The starting design was a nanobody (VHH) modelled against a ZPR1-type zinc finger domain-containing protein from the TACK group of archaea. All structures and binding effects described here were computed, not measured.

Target sequence: MSDSVPQTKPVWTVIVQCPRCGGDMQVSDYIYEMPIVGKVLISSGKCVKCGYRHSDARAMESHGPQRLVLRVEGPEDLNALVIRSSSASIRMPELGVEINPGPAAQGFITTVEGVLDRVLQVLDALRDDPDVNKEEWARRRREVVEAKEGKRKFTFIIEDPEGVSRIVSDKAERERLYSGYIA

Starting nanobody: QVQLQESGGGLVQAGGSLRLSCTTSGFTSNLFVLSWFRQAPGEEREFVGAIIVIVGDTTYADSVEGRFTISRDNAKNTFYLQMNSLKTEDTAVYYCARARFANPLTYGEEDYDVWGQGTQVTVSS

In silico complex, binder last:
Amino acid sequence: MSDSVPQTKPVWTVIVQCPRCGGDMQVSDYIYEMPIVGKVLISSGKCVKCGYRHSDARAMESHGPQRLVLRVEGPEDLNALVIRSSSASIRMPELGVEINPGPAAQGFITTVEGVLDRVLQVLDALRDDPDVNKEEWARRRREVVEAKEGKRKFTFIIEDPEGVSRIVSDKAERERLYSGYIA
Amino acid sequence: QVQLQESGGGLVQAGGSLRLSCTTSGFTSNLFVLSWFRQAPGEEREFVGAIIVIVGDTTYADSVEGRFTISRDNAKNTFYLQMNSLKTEDTAVYYCARARFANPLTYGEEDYDVWGQGTQVTVSS
């Protein structure tokens, strides 16, 4: 295991079971004060046995179960700050993208554009796969690239039962999973 | 098209100072870690220091702590490595590198996805 790139000191360190191999994995928690969002907790770890990487991110304040929706129409929307906790789903229906929660899910802090980059990395890893239909691959890749370049509009959706994910945009719409029904 | 380019390297006497620049282009947000690495001939590349750009926190390798400082100039999209009290063992090619903040607690140079070409710093006695 290479030495870590130094960060600020963690507020907490625990040893947990690696979800890939069952070996010991040291997970460190950090708190950062982020502009606009406030305090964010970031968890990070790497399994010494198999190299599995753990990452999670969450706002320290919970807003309760919620759905966040951003219509992405231009560069300012693509640059919106996204905090996605491992408890949350991301969906972009027009692009056929789903990122699901789960015990192995990764939380992160990025932009909407950064989420599209992750999708492109997966697509590019499949470019030379002999089982991949090249025409379909090219079409899907073109659609994601067009979205990243602001040439294709789409809907960016986070659903988070723990309410610790964020989309930082004045265009983002928030729906409490209970309040819309009651109000 | 995210790119990094180092400049400002050169020859300097031990005890002297030098400031390196890392010019960024194609960056669309402040959600990244910018780090300096260095590599002496025949050695592995080693971490020098980092700045978590969105929050402004810096950290440094023990070997340079107190002597090197990372700063930025947002108006010019440039980061600096100010190197003071230079020693002959600081002689190396210096690189700047970027990691996305979504993986901000990186565990080695493999987590950096954009690298500059490097600039030579030579410290003579």
């Amino acid at each position: 295991m290479s030495d870590s790139v130094p960060q600020t000191k963690p507020v907490w360190t625990v040893i947990v079971q690696c979800p890939r191999c069952g070996g010991d994995m040291q997970v460190s928690d950090y708190i950062y004060e982020m502009p606009i969002v406030g305090k964010v907790l970031i968890s990070s770890g790497k399994c010494v046995k198999c190299g599995y990487r753990h990452s999670d991110a969450r706002a320290m304040e919970s807003h309760g179960p919620q759905r966040l929706v951003l219509r992405v129409e231009g560069p300012e929307d693509l640059n919106a700050l996204v905090i996605r906790s491992s408890s949350a789903s991301i969906r972009m229906p027009e692009l056929g993208v789903e990122i699901n929660p789960g015990p192995a899910a990764q939380g992160f802090i990025t932009t909407v554009e950064g989420v599209l980059d992750r999708v492109l990395q997966v697509l590019d890893a499949l470019r030379d796969d002999p089982d991949v239909n090249k025409e379909e691959w090219a079409r899907r890749r073109r659609e994601v690239v067009e979205a990243k370049e602001g040439k294709r509009k789409f809907t960016f959706i986070i659903e988070d039962p723990e309410g610790v994910s964020r989309i930082v945009s004045d265009k983002a719409e928030r729906e409490r999973l209970y309040s819309g029904y009651i109000a | 098209q995210v790119q990094l380019q180092e400049s400002g390297g050169g020859l300097v006497q031990a005890g002297g100072s030098l400031r390196l620049s890392c010019t960024t282009s194609g960056f669309t947000s402040n959600l990244f870690v910018l780090s300096w690495f260095r590599q002496a001939p025949g050695e592995e590349r080693e971490f020098v220091g980092a700045i978590i750009v969105i929050v402004g926190d810096t950290t440094y390798a023990d070997s340079v702590e107190g002597r090197f400082t990372i700063s930025r100039d947002n108006a010019k999209n440039t980061f600096y490595l100010q190197m003071n009290s230079l020693k002959t063992e600081d002689t190396a090619v210096y690189y700047c590198a970027r990691a996305r903040f979504a993986n901000p607690l990186t565990y080695g140079e493999e987590d950096y996805d954009v690298w500059g070409q490097g600039t030579q710093v030579t410290v003579s006695s």

With each chain numbered sequentially, the nanobody sat as follows. In CDR1, L31 lay against target L81 and I109 to T111, while I52, I54 and V55 of CDR2 covered target Y32, M34 and P35. In CDR3, the backbone of A102 paired with that of target I109, R100 formed salt bridges to target E113 and D117, E110 to target K46 and R53, and D111 to R53. Each trial was compared with the reference, the best design up to that point.

In the first trial, D111Q reduced predicted binding. The aspartate had paired with target R53, and the neutral amide yielded no reliable model of the complex. Loss of that charge pair was a plausible cause, and the starting design remained the reference.

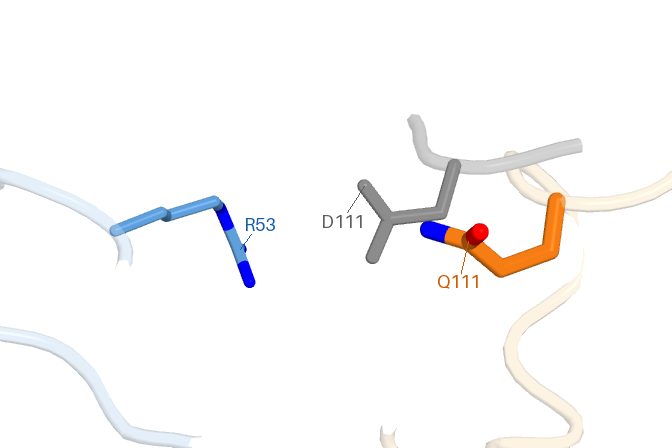
D111Q beside target R53, with the old side chain in gray, the new in orange and target residues in blue. Here and below, any dashes link polar atoms that lie close in one sampled model; the discussion ignores those that don't recur across predictions.

A102F gave a better predicted binder and became the reference. Phenylalanine kept the backbone hydrogen bond to target I109 and added side-chain contacts with Y32, M34, I42 and I109, probably covering a hydrophobic patch that alanine was too small to reach. The nanobody also moved, bringing its F101 against target T110 and R118, and its D113 near the like-charged target D117.

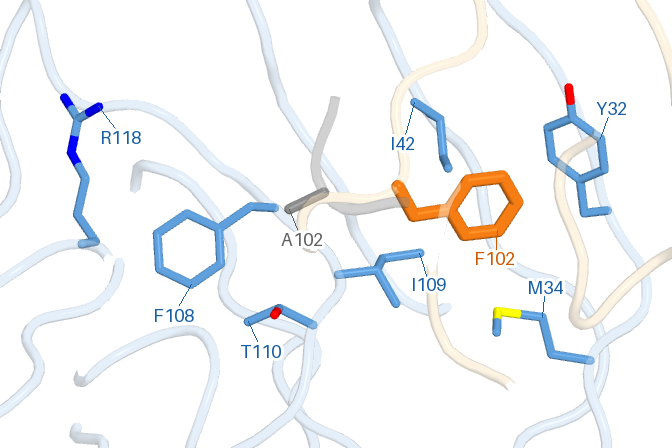
A102F among target Y32, M34, I42 and I109.

V55W left predicted binding essentially unchanged and was not kept. Valine had touched target Y32, whereas tryptophan also reached M34 and I42 and hydrogen-bonded to the E33 backbone. Binder F102 lost its contact with M34, however, so the two rings may have competed for one surface.

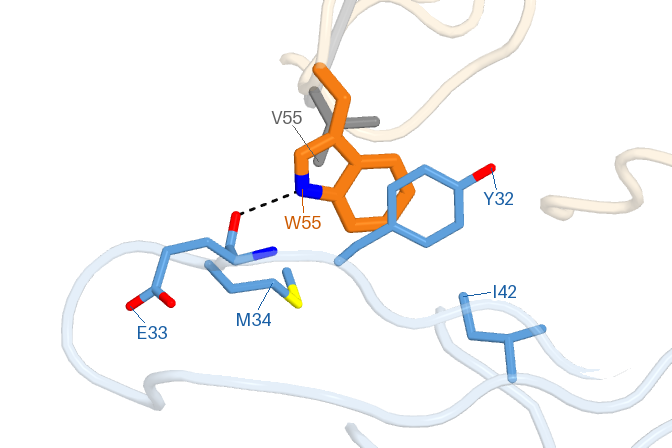
V55W with target Y32, E33, M34 and I42.

D57M+D113R was predicted to be very harmful. Binder D57 had hydrogen-bonded to target T8 and rested on Y32, while D113 had lain near target D117. Although reversing that charge might have relieved a repulsion, the variant could not be placed reliably, and neither mutation could be blamed alone.

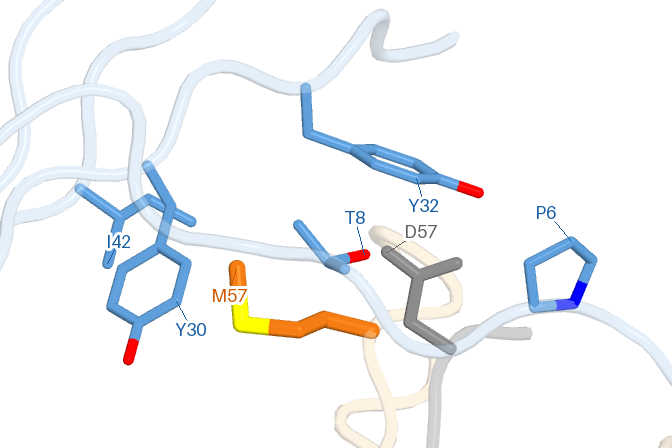
D57M near target T8, Y30 and Y32.

With L31Y+D111F, predicted binding stayed about level, and the reference stood. In a shifted pose, Y31 kept target L81 and T111 but lost I109 and T110, and F111 lay against target R53 in place of the salt bridge. An aromatic ring can interact favorably with arginine, which might explain why this pair was tolerated when D111Q was not.

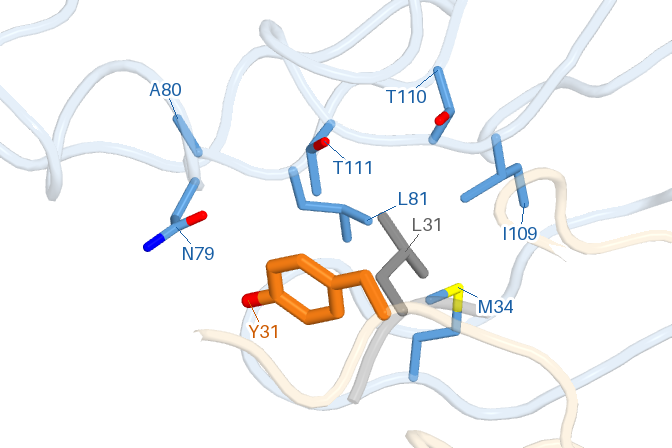
L31Y with target L81, I109, T110 and T111.

R100Y+F102P+D113Q made a far poorer predicted binder, for which no dependable pose emerged. It removed the salt bridge from R100 to target E113 and the ring that had covered the hydrophobic patch. Proline also lacks the amide hydrogen used in backbone pairing. These effects could not be separated from that of neutralizing binder D113.

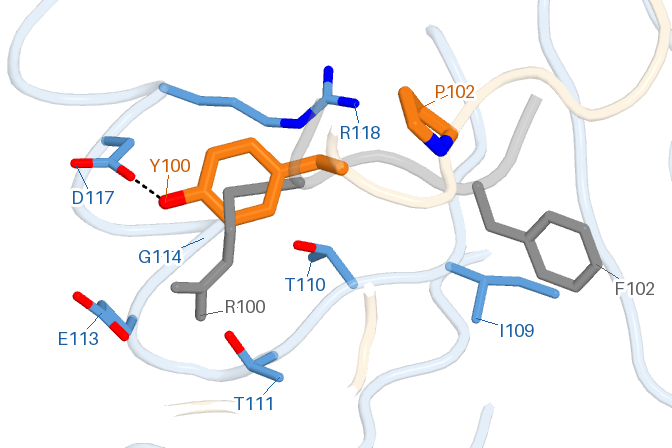
F102P and R100Y beside target I109, T110, E113 and D117.

L31Q was predicted to be harmless but was not carried forward. Glutamine only grazed target N79, A80, L81 and T111, where leucine had been well seated. As the pose adjusted, binder I54 gained target L81, perhaps in compensation, while binder F102 lost target M34.

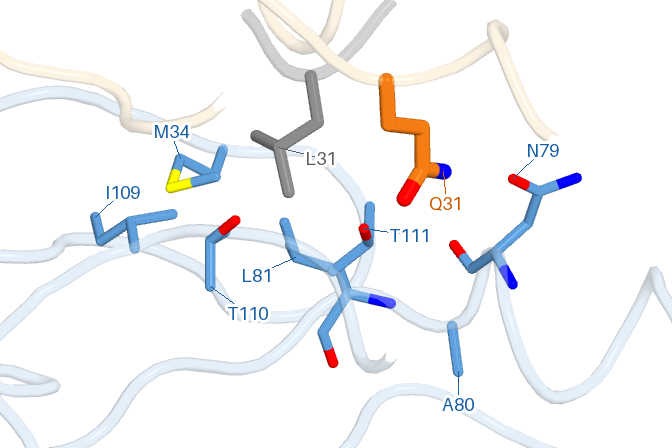
L31Q near target N79, A80, L81 and T111.

Predicted binding fell with R100W+N103D+D111A. In the reference, these binder residues had made a salt bridge to target E113, a hydrogen bond to S44 and a salt bridge to R53, respectively. Disturbing these polar links together probably cost too much, though no trustworthy model was available to show how.

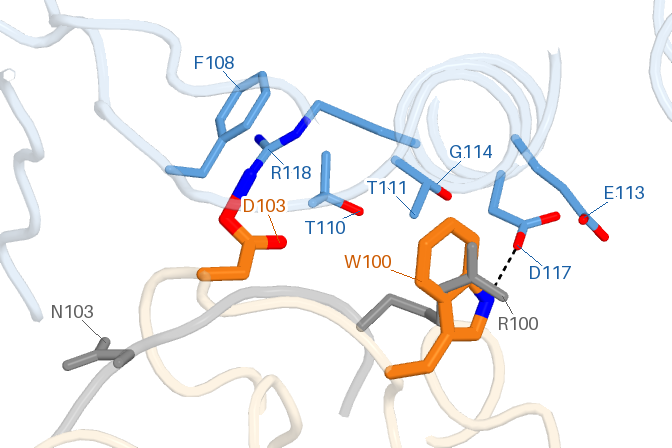
R100W and N103D with target T111, E113, D117 and R118.

L31I+I51K improved predicted binding, and both mutations were carried forward. I31 held target L81, T110 and T111 but not I109, and binder position 51 made no lasting target contact before or after. Binder D57 gained a hydrogen bond to the target T8 backbone, while F102 lost target M34. These small changes did not clearly explain the gain.

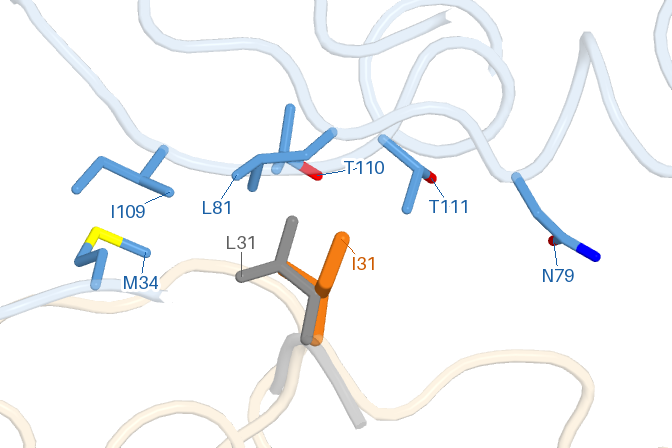
L31I among target L81, I109, T110 and T111.

V55H+Y107I+E110Q sharply reduced predicted binding. Histidine still lay on target Y32, and I107 brushed target S4 and R53 where tyrosine had made no steady contact. Q110 gave up the salt bridge to R53. The nanobody shifted, and despite new hydrogen bonds from its N103, its D57 lost target Y32 and the T8 backbone. No single cause was isolated.

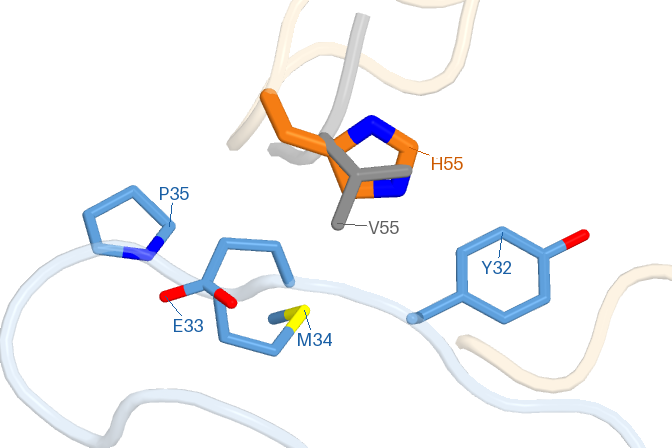
V55H beside target Y32, E33, M34 and P35.

L105G was predicted to be helpful and entered the reference. Leucine had rested on target S44, whereas glycine merely skimmed Y30. Removing the side chain seemed to let the loop settle differently: the binder's P104 backbone now bonded to target S44, its N103 switched from S44 to target S55, and its T106 reached target G45. The gain came despite loss of the backbone bond between F102 and target I109.

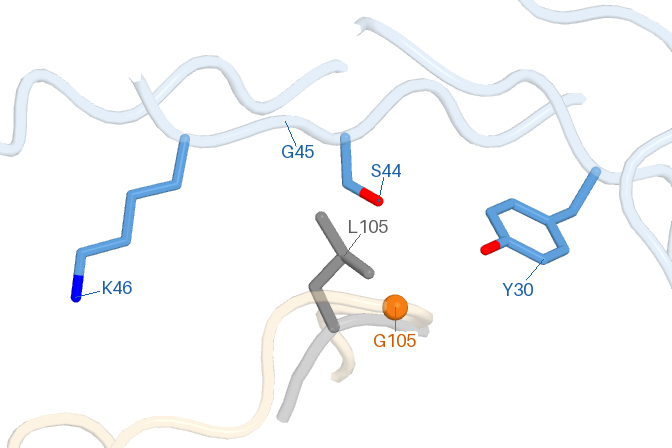
L105G with target Y30, S44, G45 and K46.

F102R produced a much poorer predicted binder. Phenylalanine had covered target Y32, I42 and I109, but arginine found no stable partner, and the displaced nanobody lost contacts at target N79, Q7 and T8 while gaining some at P6. This single mutation suggested that the hydrophobic patch could not accommodate a charged side chain.

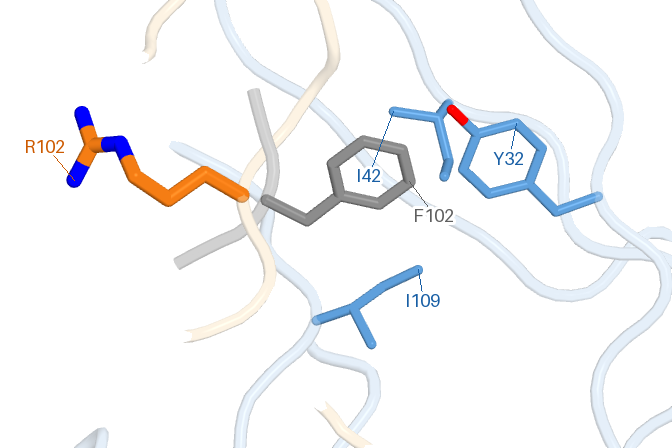
F102R near target Y32, I42 and I109.

D57I+P104N was predicted to be harmful. I57 still touched target Y32 but could not reproduce the aspartate's hydrogen bonds to T8 and Y32. N104 gained a hydrogen bond to Y32 while losing proline's contact with target I42. Either loss may have mattered, and the return of the backbone bond from F102 to target I109 did not make up the difference.

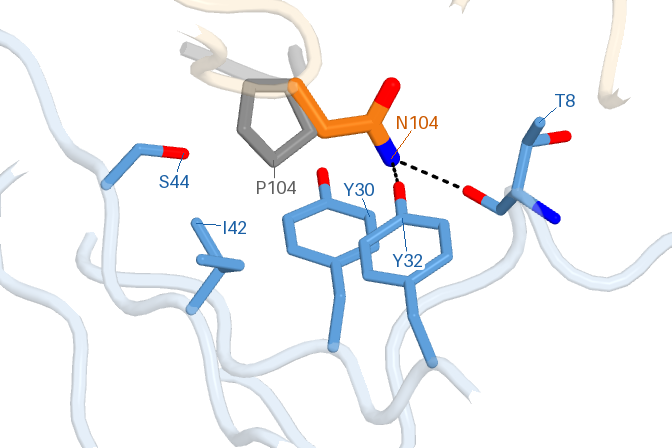
P104N among target Y30, Y32, I42 and S44.

After E110V, predicted binding was about the same, so the reference was retained. Valine abandoned the salt bridges to target K46 and R53 and put nothing in their place. These bridges apparently contributed little, as often happens when charged groups can be solvated by water instead.

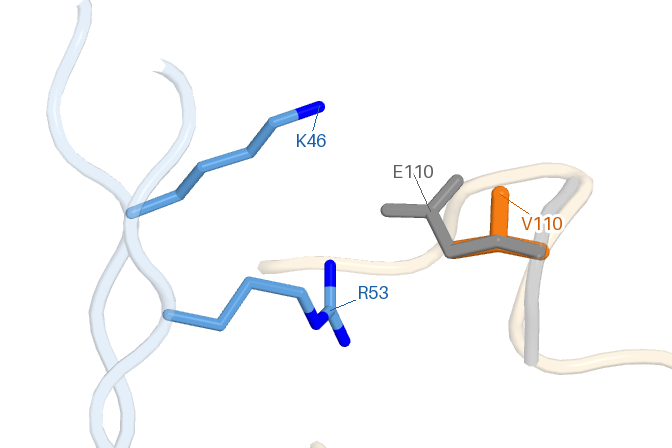
E110V beside target K46 and R53.

G56D+F101E+F102I yielded a better predicted binder, which became the reference. F101 had lain against target F108, T110, G114 and R118, whereas glutamate formed a salt bridge with R118. I102 lost target Y32 and I42 but stayed against I109 and restored the backbone bond to it. D56 made no steady contact, where glycine had grazed target V5. The new charge pair and backbone bond were plausible contributors, though no mutation was tested alone.

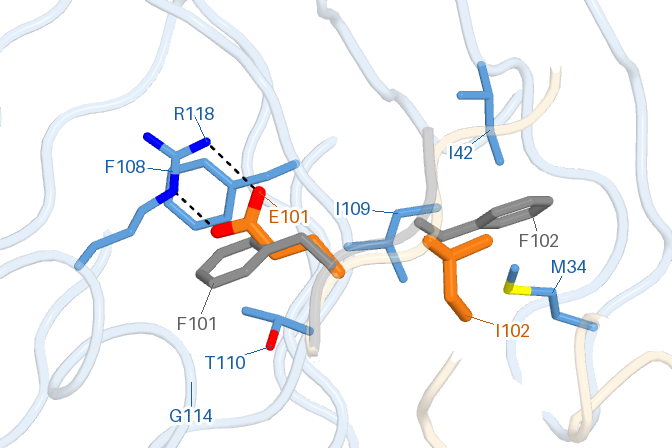
F101E and F102I with target I42, F108, I109 and R118.

D56G+T106F had no appreciable effect on predicted binding and was not adopted. Binder position 56 remained without a steady partner, suggesting that its aspartate was dispensable. F106 kept threonine's contacts with target S44 and G45 and added R53, while binder E110 lost its bridge to target K46.

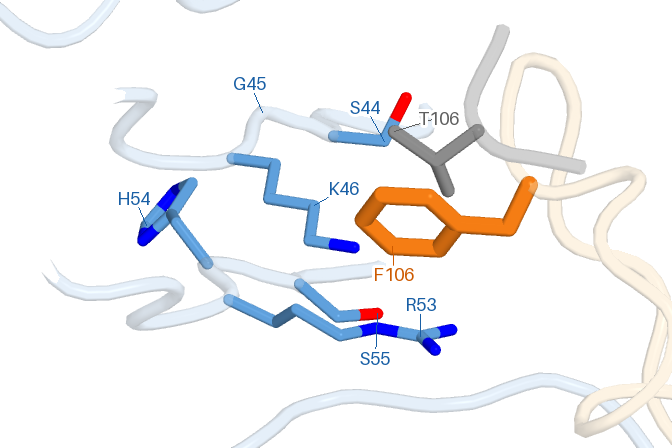
T106F near target S44, G45, K46 and R53.

With D56H+I102K, predicted binding was greatly reduced, and no credible pose was found. Binder D56 had lacked a steady contact, whereas I102 had held target I109 through both backbone and side chain. Given the result of F102R, lysine was the likelier cause, although histidine could not be excluded.

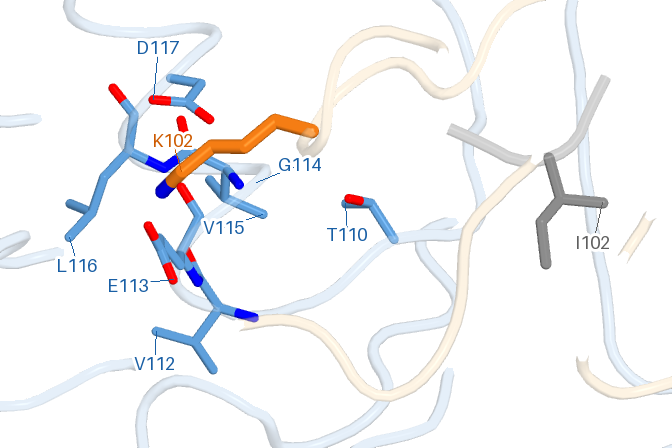
I102K, laid onto the reference pose, near target T110, E113, G114 and D117.

D57L+I102L+E110D was a far poorer predicted binder. L57 exchanged hydrogen bonds to target T8 and Y32 for packing against P6, Q7 and Y32. L102 preserved both interactions with target I109, and the shorter D110 lost the bridges to target K46 and R53. Since E110V had been tolerated, suspicion fell mainly on position 57, without proof.

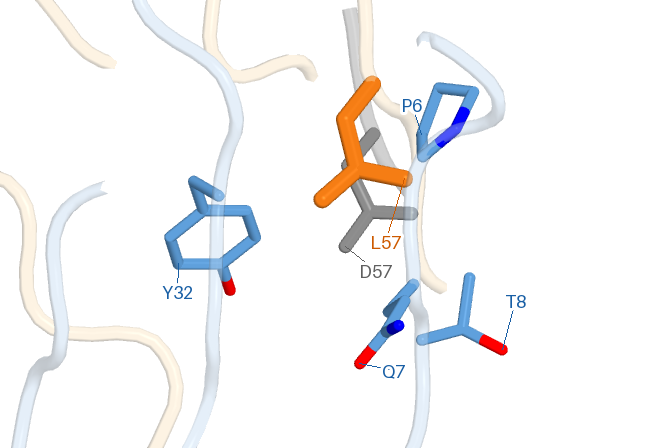
D57L with target P6, Q7, T8 and Y32.

The best design overall carried L31I+I51K+G56D+F101E+F102I+L105G, with that isoleucine standing in place of the original A102. It was a far better predicted binder than the start, and its modelled interface was well defined.

Final nanobody: QVQLQESGGGLVQAGGSLRLSCTTSGFTSNIFVLSWFRQAPGEEREFVGAKIVIVDDTTYADSVEGRFTISRDNAKNTFYLQMNSLKTEDTAVYYCARAREINPGTYGEEDYDVWGQGTQVTVSS

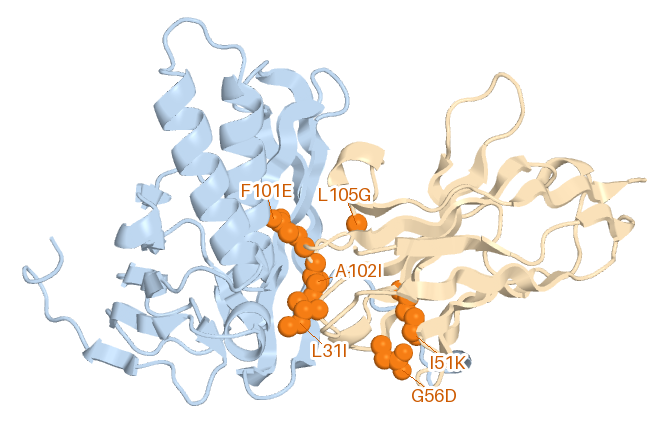
The final complex, with the target in pale blue, the nanobody in pale orange and side chains that differ from the start as orange spheres.

Taken together, the predictions favored a binder with a sizeable hydrophobic residue, phenylalanine or isoleucine, at position 102 against target I109, and glycine at 105, which appeared to let CDR3 settle along target S44 and G45. The best design surrounded these with complementary charges: R100 facing target E113 and D117, E101 facing target R118, and D111 facing target R53. Aspartate at binder position 57 supplied hydrogen bonds to target T8 and Y32. Every variant replacing D57 or R100 fared worse, though always alongside other mutations. Binder position 31 accepted varied side chains near target L81, the E110 salt bridges were dispensable, and added bulk at binder positions 55 or 106 brought no evident gain. The predictions argued against hydrophobic replacements for D57, glutamine at 111 and, most clearly, a positive charge at 102.